Scientist: An arginine on a loop, beside a helical surface rich in leucine, marks this site on Nephrocystin 1 from Boreoeutheria. The target sequence, possibly a single domain, is: MLARRQRDPLQALRRRNQELKQQVDSLLSESQLKEALEPNKRQHIYQRCIQLKQAIDENKNALQKLSKADESAPVANYNQRKEEEHTLLDKLTQQLQGLAVTISRENITEYASFLPFFFLF

The starting nanobody, our first working design, is: QWQLVESGGGLVQAGGSLRLSCTASGFTFSEVLMGWYRQTAGNEREWVAFIFKSGSTAYADSVKGRFTISRDNAKNTVYLQMNSLKPEDTAVYYCAAFNLQEAKSSWGQGTPVTVSS

Here is the predicted structure of the unmutated complex.
Amino acid sequence: MLARRQRDPLQALRRRNQELKQQVDSLLSESQLKEALEPNKRQHIYQRCIQLKQAIDENKNALQKLSKADESAPVANYNQRKEEEHTLLDKLTQQLQGLAVTISRENITEYASFLPFFFLF
Amino acid sequence: QWQLVESGGGLVQAGGSLRLSCTASGFTFSEVLMGWYRQTAGNEREWVAFIFKSGSTAYADSVKGRFTISRDNAKNTVYLQMNSLKPEDTAVYYCAAFNLQEAKSSWGQGTPVTVSS
Repeated sequence: MLARRQRDPLQALRRRNQELKQQVDSLLSESQLKEALEPNKRQHIYQRCIQLKQAIDENKNALQKLSKADESAPVANYNQRKEEEHTLLDKLTQQLQGLAVTISRENITEYASFLPFFFLF
Repeated sequence: QWQLVESGGGLVQAGGSLRLSCTASGFTFSEVLMGWYRQTAGNEREWVAFIFKSGSTAYADSVKGRFTISRDNAKNTVYLQMNSLKPEDTAVYYCAAFNLQEAKSSWGQGTPVTVSS
């Protein structure tokens, strides 16, 4: 049996999502939070959050499209793995949203230009 | 459920001191970032101070050198020692708890502080 011959586009996306998770986790560290509270450095952290939110949204879209391409995979296990990736991406979105609110040290409107990226329906 | 209860607010003369307390329940206190915010009438809530789970602290420029945040994990309590108070410090002070890893947060009901000239 050639285990690698069962290429799973979902596995490639899971690897990408783990990379996103590591990048989000780095932003939630104490040292990054202290840096984000500095007025002259906070804009860079906001921009990083926007970039990560965009990458998360790209991977959500890619995950949604995979259901058409992988009908040969075991249905129950494949669907469970897809659900795990959706849950991870939702959590990363919530973590970035929480970070943006937390580092808005002066008032809620300070990050108003970034709100559309975090409060999407 | 996460609960935070502030106490210690009141009326004080300019130049005086107050110590605020915030007691937490419903979560693992040692795992969270604790903070104080304040809100004046007609304005948005303003960040005052954070204390991280490591014990490290951060302060808004307007309170550096006058306010000290501390935590007692054994009592699930965070404190704000406010010295050299000014009329501009008059606000409702709110305690907040954040677990950014779990994307969870909570706020207290607020304790009013009035600093008279």

Colleague: Every structure and every gain or loss in binding here is a computed prediction, unconfirmed by measurement. Numbering is sequential along each chain, not by antibody convention, and all swaps are in the binder.

Scientist: What do A58W in CDR2 and A103H in CDR3 do?

Colleague: They are expected to hurt. Ala58 only grazes target Leu37, and Ala103 rests against target Gln94 and Gln95. The variant sits differently, with Trp58 against target Lys53, Leu96, Gln97 and Ala100, and His103 without a lasting partner.

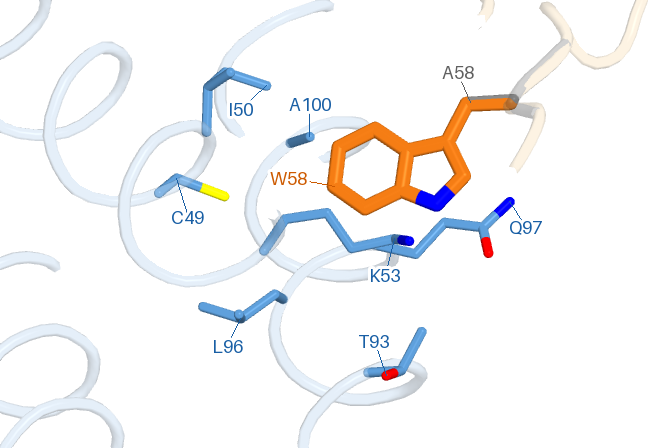
A58W near target Lys53, Leu96 and Gln97, with the old binder overlaid on the new pose, the old side chain gray, the new orange and target residues blue. Each close-up shows one of several predicted models, with close polar atoms joined by dashes; some don't hold up in repeat predictions, and the text doesn't count them.

Scientist: How about F52N with F98Y?

Colleague: That is a large predicted loss, with no reliable placement on the target. In CDR2, Phe52 lies against target Glu30, Leu33 and Lys34, while Phe98 in CDR3 just brushes target Thr102. A small, polar asparagine probably cannot cover the leucine and neighbouring side-chain carbons as a ring does.

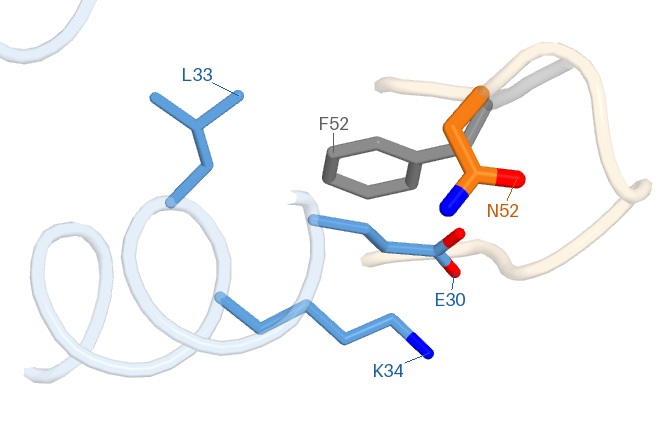
F52N beside target Glu30, Leu33 and Lys34, with the variant overlaid on the earlier pose.

Scientist: And S56Q, T57E and L100A?

Colleague: The modelled interaction gets much weaker, and the pose is uncertain. Ser56 hydrogen-bonds to target Lys34, which Thr57 skims. In CDR3, Leu100 nestles among target Leu28, Leu33 and Leu99, so alanine may leave that greasy patch uncovered.

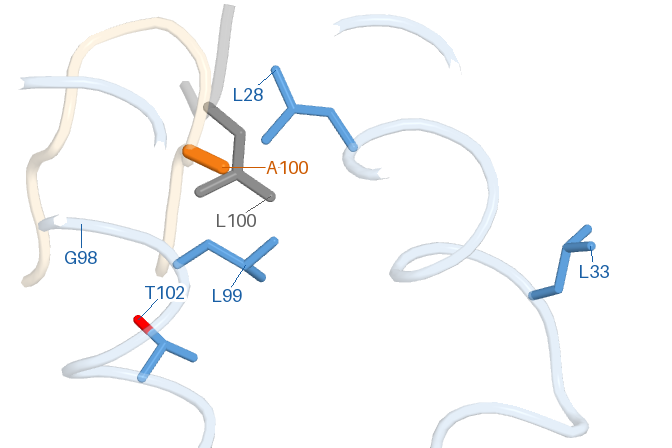
L100A with target Leu28, Leu33 and Leu99.

Scientist: What comes of T57F, Q101V and E102D?

Colleague: The predicted effect is negative. Phe57 finds no steady partner, Val101 keeps the backbone hydrogen bond to target Gln95, and Asp102 stays marginal near target Lys91 and Gln95. The binder's framework Glu44 stops leaning on target Ile108, but the contacts explain little else.

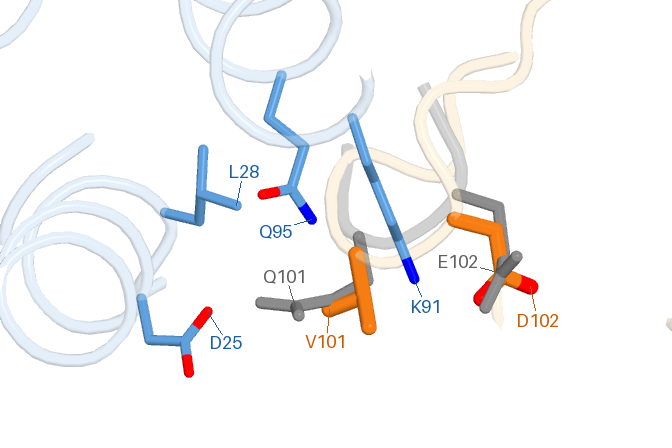
Q101V and E102D near target Lys91 and Gln95.

Scientist: Suppose the swaps are F50N and Q101N?

Colleague: They are predicted to be very harmful, leaving no dependable pose. Phe50 in CDR2 spans target Leu37 and Thr102, and asparagine likely lacks the nonpolar bulk to bridge them.

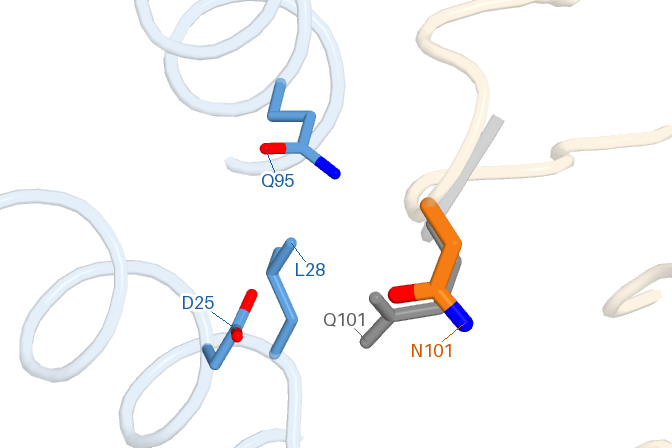
Q101N near target Asp25, Leu28 and Gln95.

Scientist: What about two arginines, L100R and Q101R?

Colleague: They bring a predicted loss. Arg100 still meets target Leu28 and Leu33 and hydrogen-bonds to the target backbone at Leu28 and Ser29, while Arg101 keeps its backbone bond. The new bonds apparently do not repay the lost packing against target Leu99 and, through binder Glu44, target Ile108.

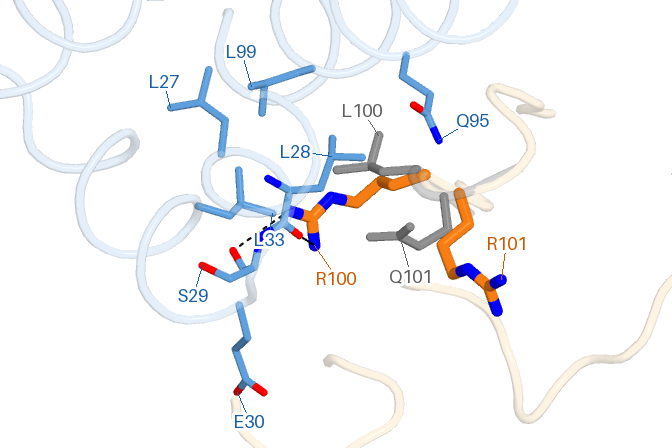
L100R and Q101R with target Leu28, Ser29, Leu33 and Gln95.

Scientist: And L100I with Q101L?

Colleague: These are expected to hurt badly, and no convincing pose emerges. Isoleucine branches closer to the backbone and may fit the target's leucines poorly, though the glutamine swap could matter too.

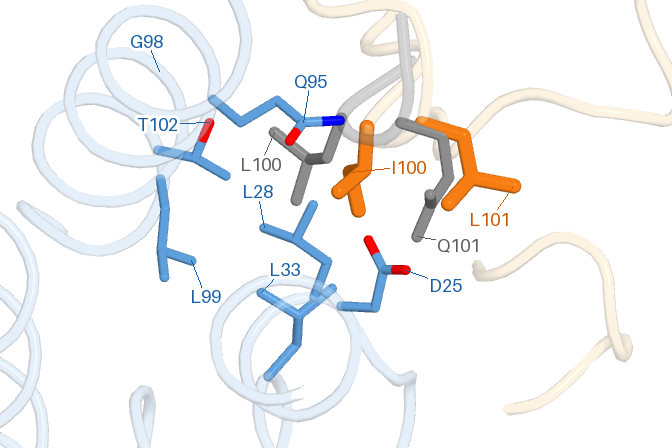
L100I and Q101L near target Leu28, Leu33 and Gln95, with the variant overlaid on the earlier pose.

Scientist: Back in CDR2, how do F50Y and F52K fare?

Colleague: The predicted effect is strongly negative, with the binder's position unresolved. Lysine puts a positive charge where a ring meets target Leu33 and Lys34, and tyrosine adds a hydroxyl near target Leu37. Either could be costly to bury.

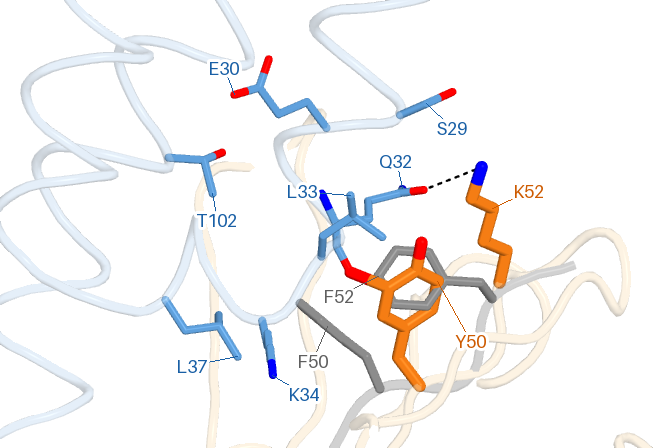
F52K and F50Y with target Leu33, Lys34 and Leu37.

Scientist: What of F50K, F52Y and F98Q?

Colleague: The predicted loss is large, and no pose is trustworthy. All three phenylalanines give way to more polar residues, which plausibly spoils the nonpolar face offered to target Leu33, Leu37 and Thr102.

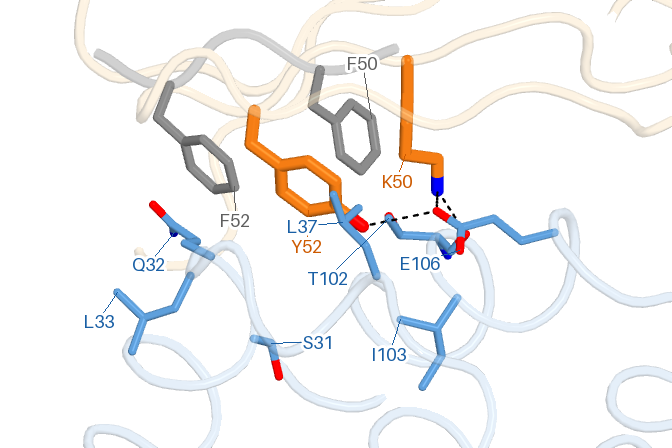
F52Y and F50K near target Leu33, Leu37 and Thr102.

Scientist: And F98H, L100D and Q101F, all in CDR3?

Colleague: The modelled interaction gets weaker. The binder relocates, setting His98 against target Val101 and Phe101 against a surface including target Ile50, Lys53 and Leu96. The backbone of Asp100 bonds to target Gln97, away from the original leucine patch, which probably suits a carboxylate poorly.

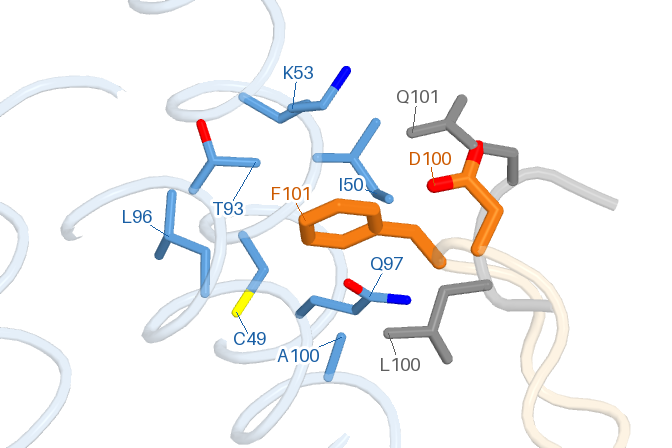
Q101F and L100D near target Ile50, Lys53 and Gln97, with the old binder overlaid on the new pose.

Scientist: What happens with F50W, F98I and L100Y?

Colleague: They are expected to help, and this variant becomes the working design. Trp50 keeps target Leu37 and Thr102 and extends to Leu33 and Arg105. Ile98 settles against target Thr102. Tyr100 gives up target Leu99 but touches Leu28, Ser29, Leu33 and Thr102, and hydrogen-bonds to the backbone of target Glu30.

Binder Gln101 also gains a bond to the backbone of target Leu28, while binder Glu44 and Ala103 lose their packing against target Asn107 and Gln95, respectively. Fuller coverage of the helices may explain the gain, but no single swap can claim it.

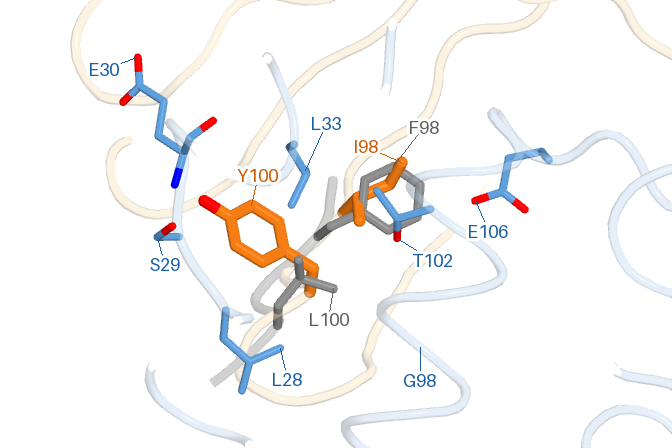
L100Y and F98I with target Leu28, Glu30, Leu33 and Thr102.

Scientist: From there, what do W50Y, F52Y and I98N do?

Colleague: They are predicted to be very harmful, with no credible docking. The ring at 50 shrinks and each position gains a polar group, so the cost may lie in stripping water from those groups against the target's leucines and Thr102.

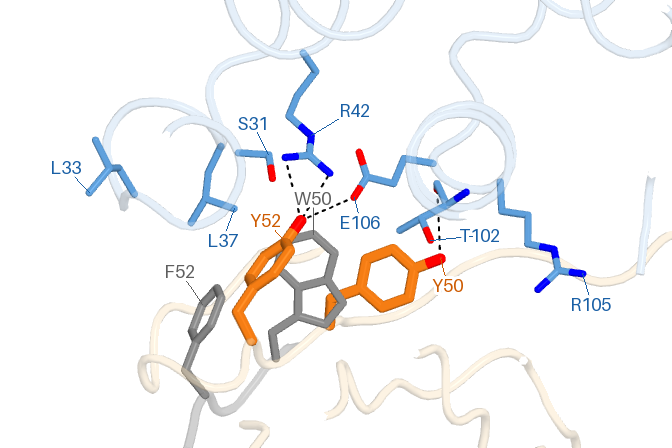
W50Y and F52Y near target Leu33, Leu37 and Arg105.

Scientist: How about F52S and I98V?

Colleague: The modelled interaction weakens sharply, and the pose is in doubt. Both side chains shrink, presumably uncovering target Leu33 and Lys34 beside position 52, and target Thr102 beside 98.

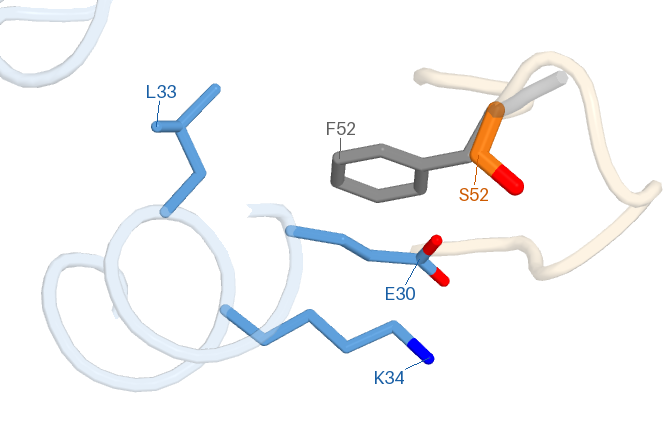
F52S beside target Glu30, Leu33 and Lys34, with the variant overlaid on the earlier pose.

Scientist: And W50D with I98L?

Colleague: That pair gives a heavy predicted loss and no settled pose. Leucine keeps position 98 nonpolar, so the likelier cause is a short, charged aspartate replacing the broad ring over target Leu37 and Thr102, even with target Arg105 nearby.

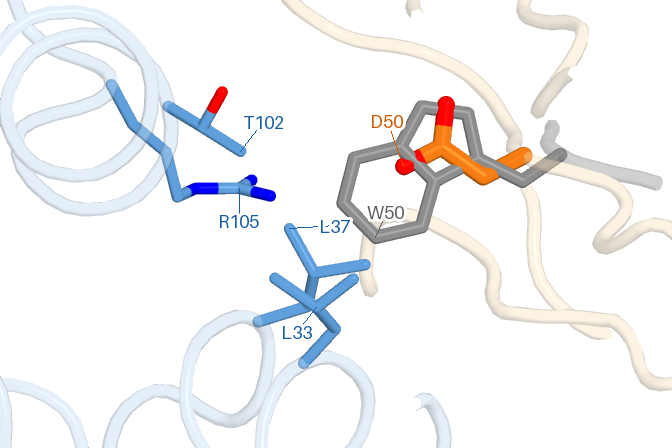
W50D with target Leu33, Leu37, Thr102 and Arg105.

Scientist: What follows from S54R, Y100M and A103L?

Colleague: They are expected to hurt greatly. Ser54's hydrogen bond to target Glu30 disappears, and Arg54 has no stable partner. The binder shifts, taking Met100 to target Leu115 and Phe119, and Leu103 to target Gln97 and Phe119. Larger residues at 54 and 103 may not fit the earlier pose.

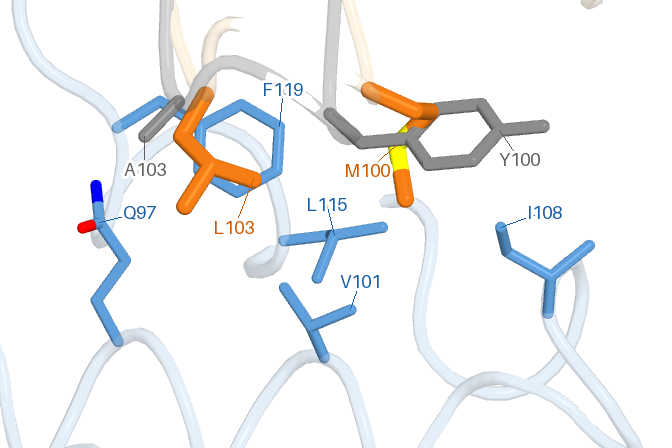
Y100M and A103L near target Gln97, Leu115 and Phe119, with the old binder overlaid on the new pose.

Scientist: And A58I, Q101R and A103G?

Colleague: The predicted effect is strongly negative. Ile58 gains contact with target Lys34 and Leu37, but Arg101 trades the hydrogen bond to target Leu28 for packing, and Gly103 only skims target Gln94. Glycine may also loosen the loop, though the contacts hardly explain so large a drop.

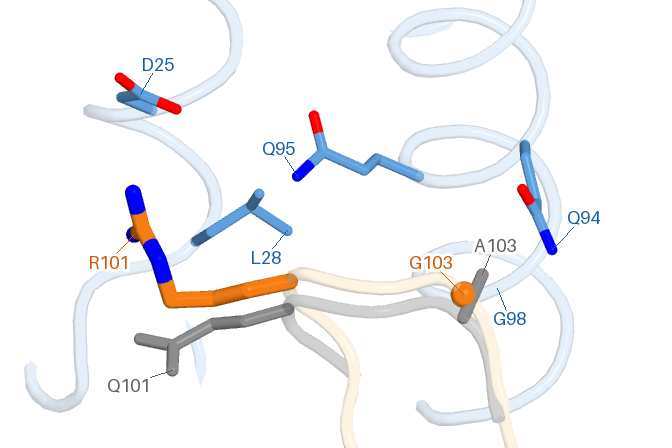
Q101R and A103G near target Leu28, Gln94 and Gln95.

Scientist: What about T57E with Y100M?

Colleague: The modelled interaction gets stronger, and both swaps enter the working design. Met100 keeps target Leu28, Leu33 and Thr102 and recovers Leu99, suggesting that a flexible nonpolar chain fits this patch. The bonds to the target backbone at Glu30 and Leu28 go, while binder Glu44 bonds to the backbone of target Ile108 and binder Ala103 regains target Gln95. Position 57 has no steady contact before or after, but a contribution cannot be excluded.

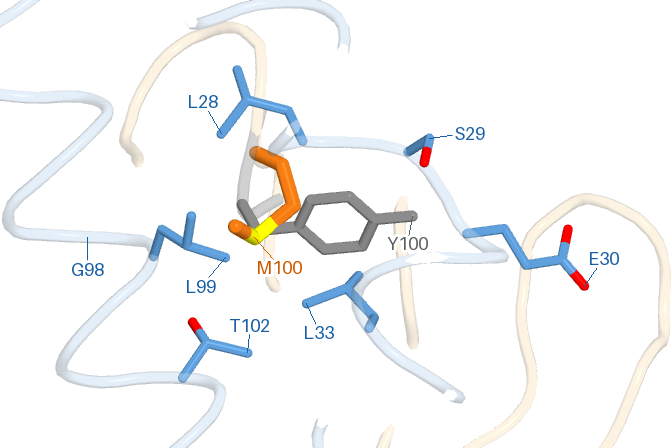
Y100M with target Leu28, Leu33, Leu99 and Thr102.

Scientist: Which design comes out best overall?

Colleague: That one, carrying F50W, T57E, F98I and L100M. It shows a large predicted gain over the start and a confidently modelled interface. Its sequence is: QWQLVESGGGLVQAGGSLRLSCTASGFTFSEVLMGWYRQTAGNEREWVAWIFKSGSEAYADSVKGRFTISRDNAKNTVYLQMNSLKPEDTAVYYCAAINMQEAKSSWGQGTPVTVSS

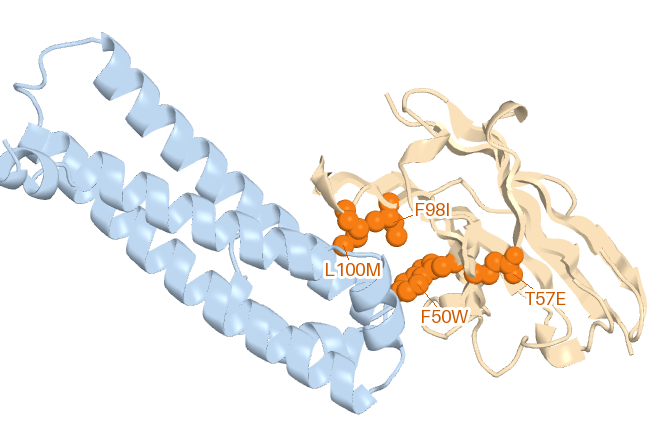
The whole final complex, with the target pale blue, the binder pale orange and side chains that differ from the start as orange spheres.

Scientist: So what does this target want from a binder?

Colleague: The predictions favor nonpolar cover for its helices: broad Trp50 over target Leu37, Thr102 and Arg105, Phe52 against target Leu33 and Lys34, and flexible Met100 among target Leu28, Leu33 and Leu99, with Ile98 alongside in the binder. Around these, they favor keeping small residues, with Ser54 and Ser56 hydrogen-bonding to target Glu30 and Lys34, and Ala103 against target Gln94 and Gln95. Binder Gln101 holds target Gln95 through its own backbone, and framework Tyr37, Glu44, Trp47 and Trp107 meet the target stretch from Arg105 to Ile108.

They disfavor variants with small polar residues, charges or tyrosine at binder positions 50 and 52, charge, alanine or isoleucine at 100, or replacements at 101 and 103. Since every variant combines swaps, each of these preferences is an inference.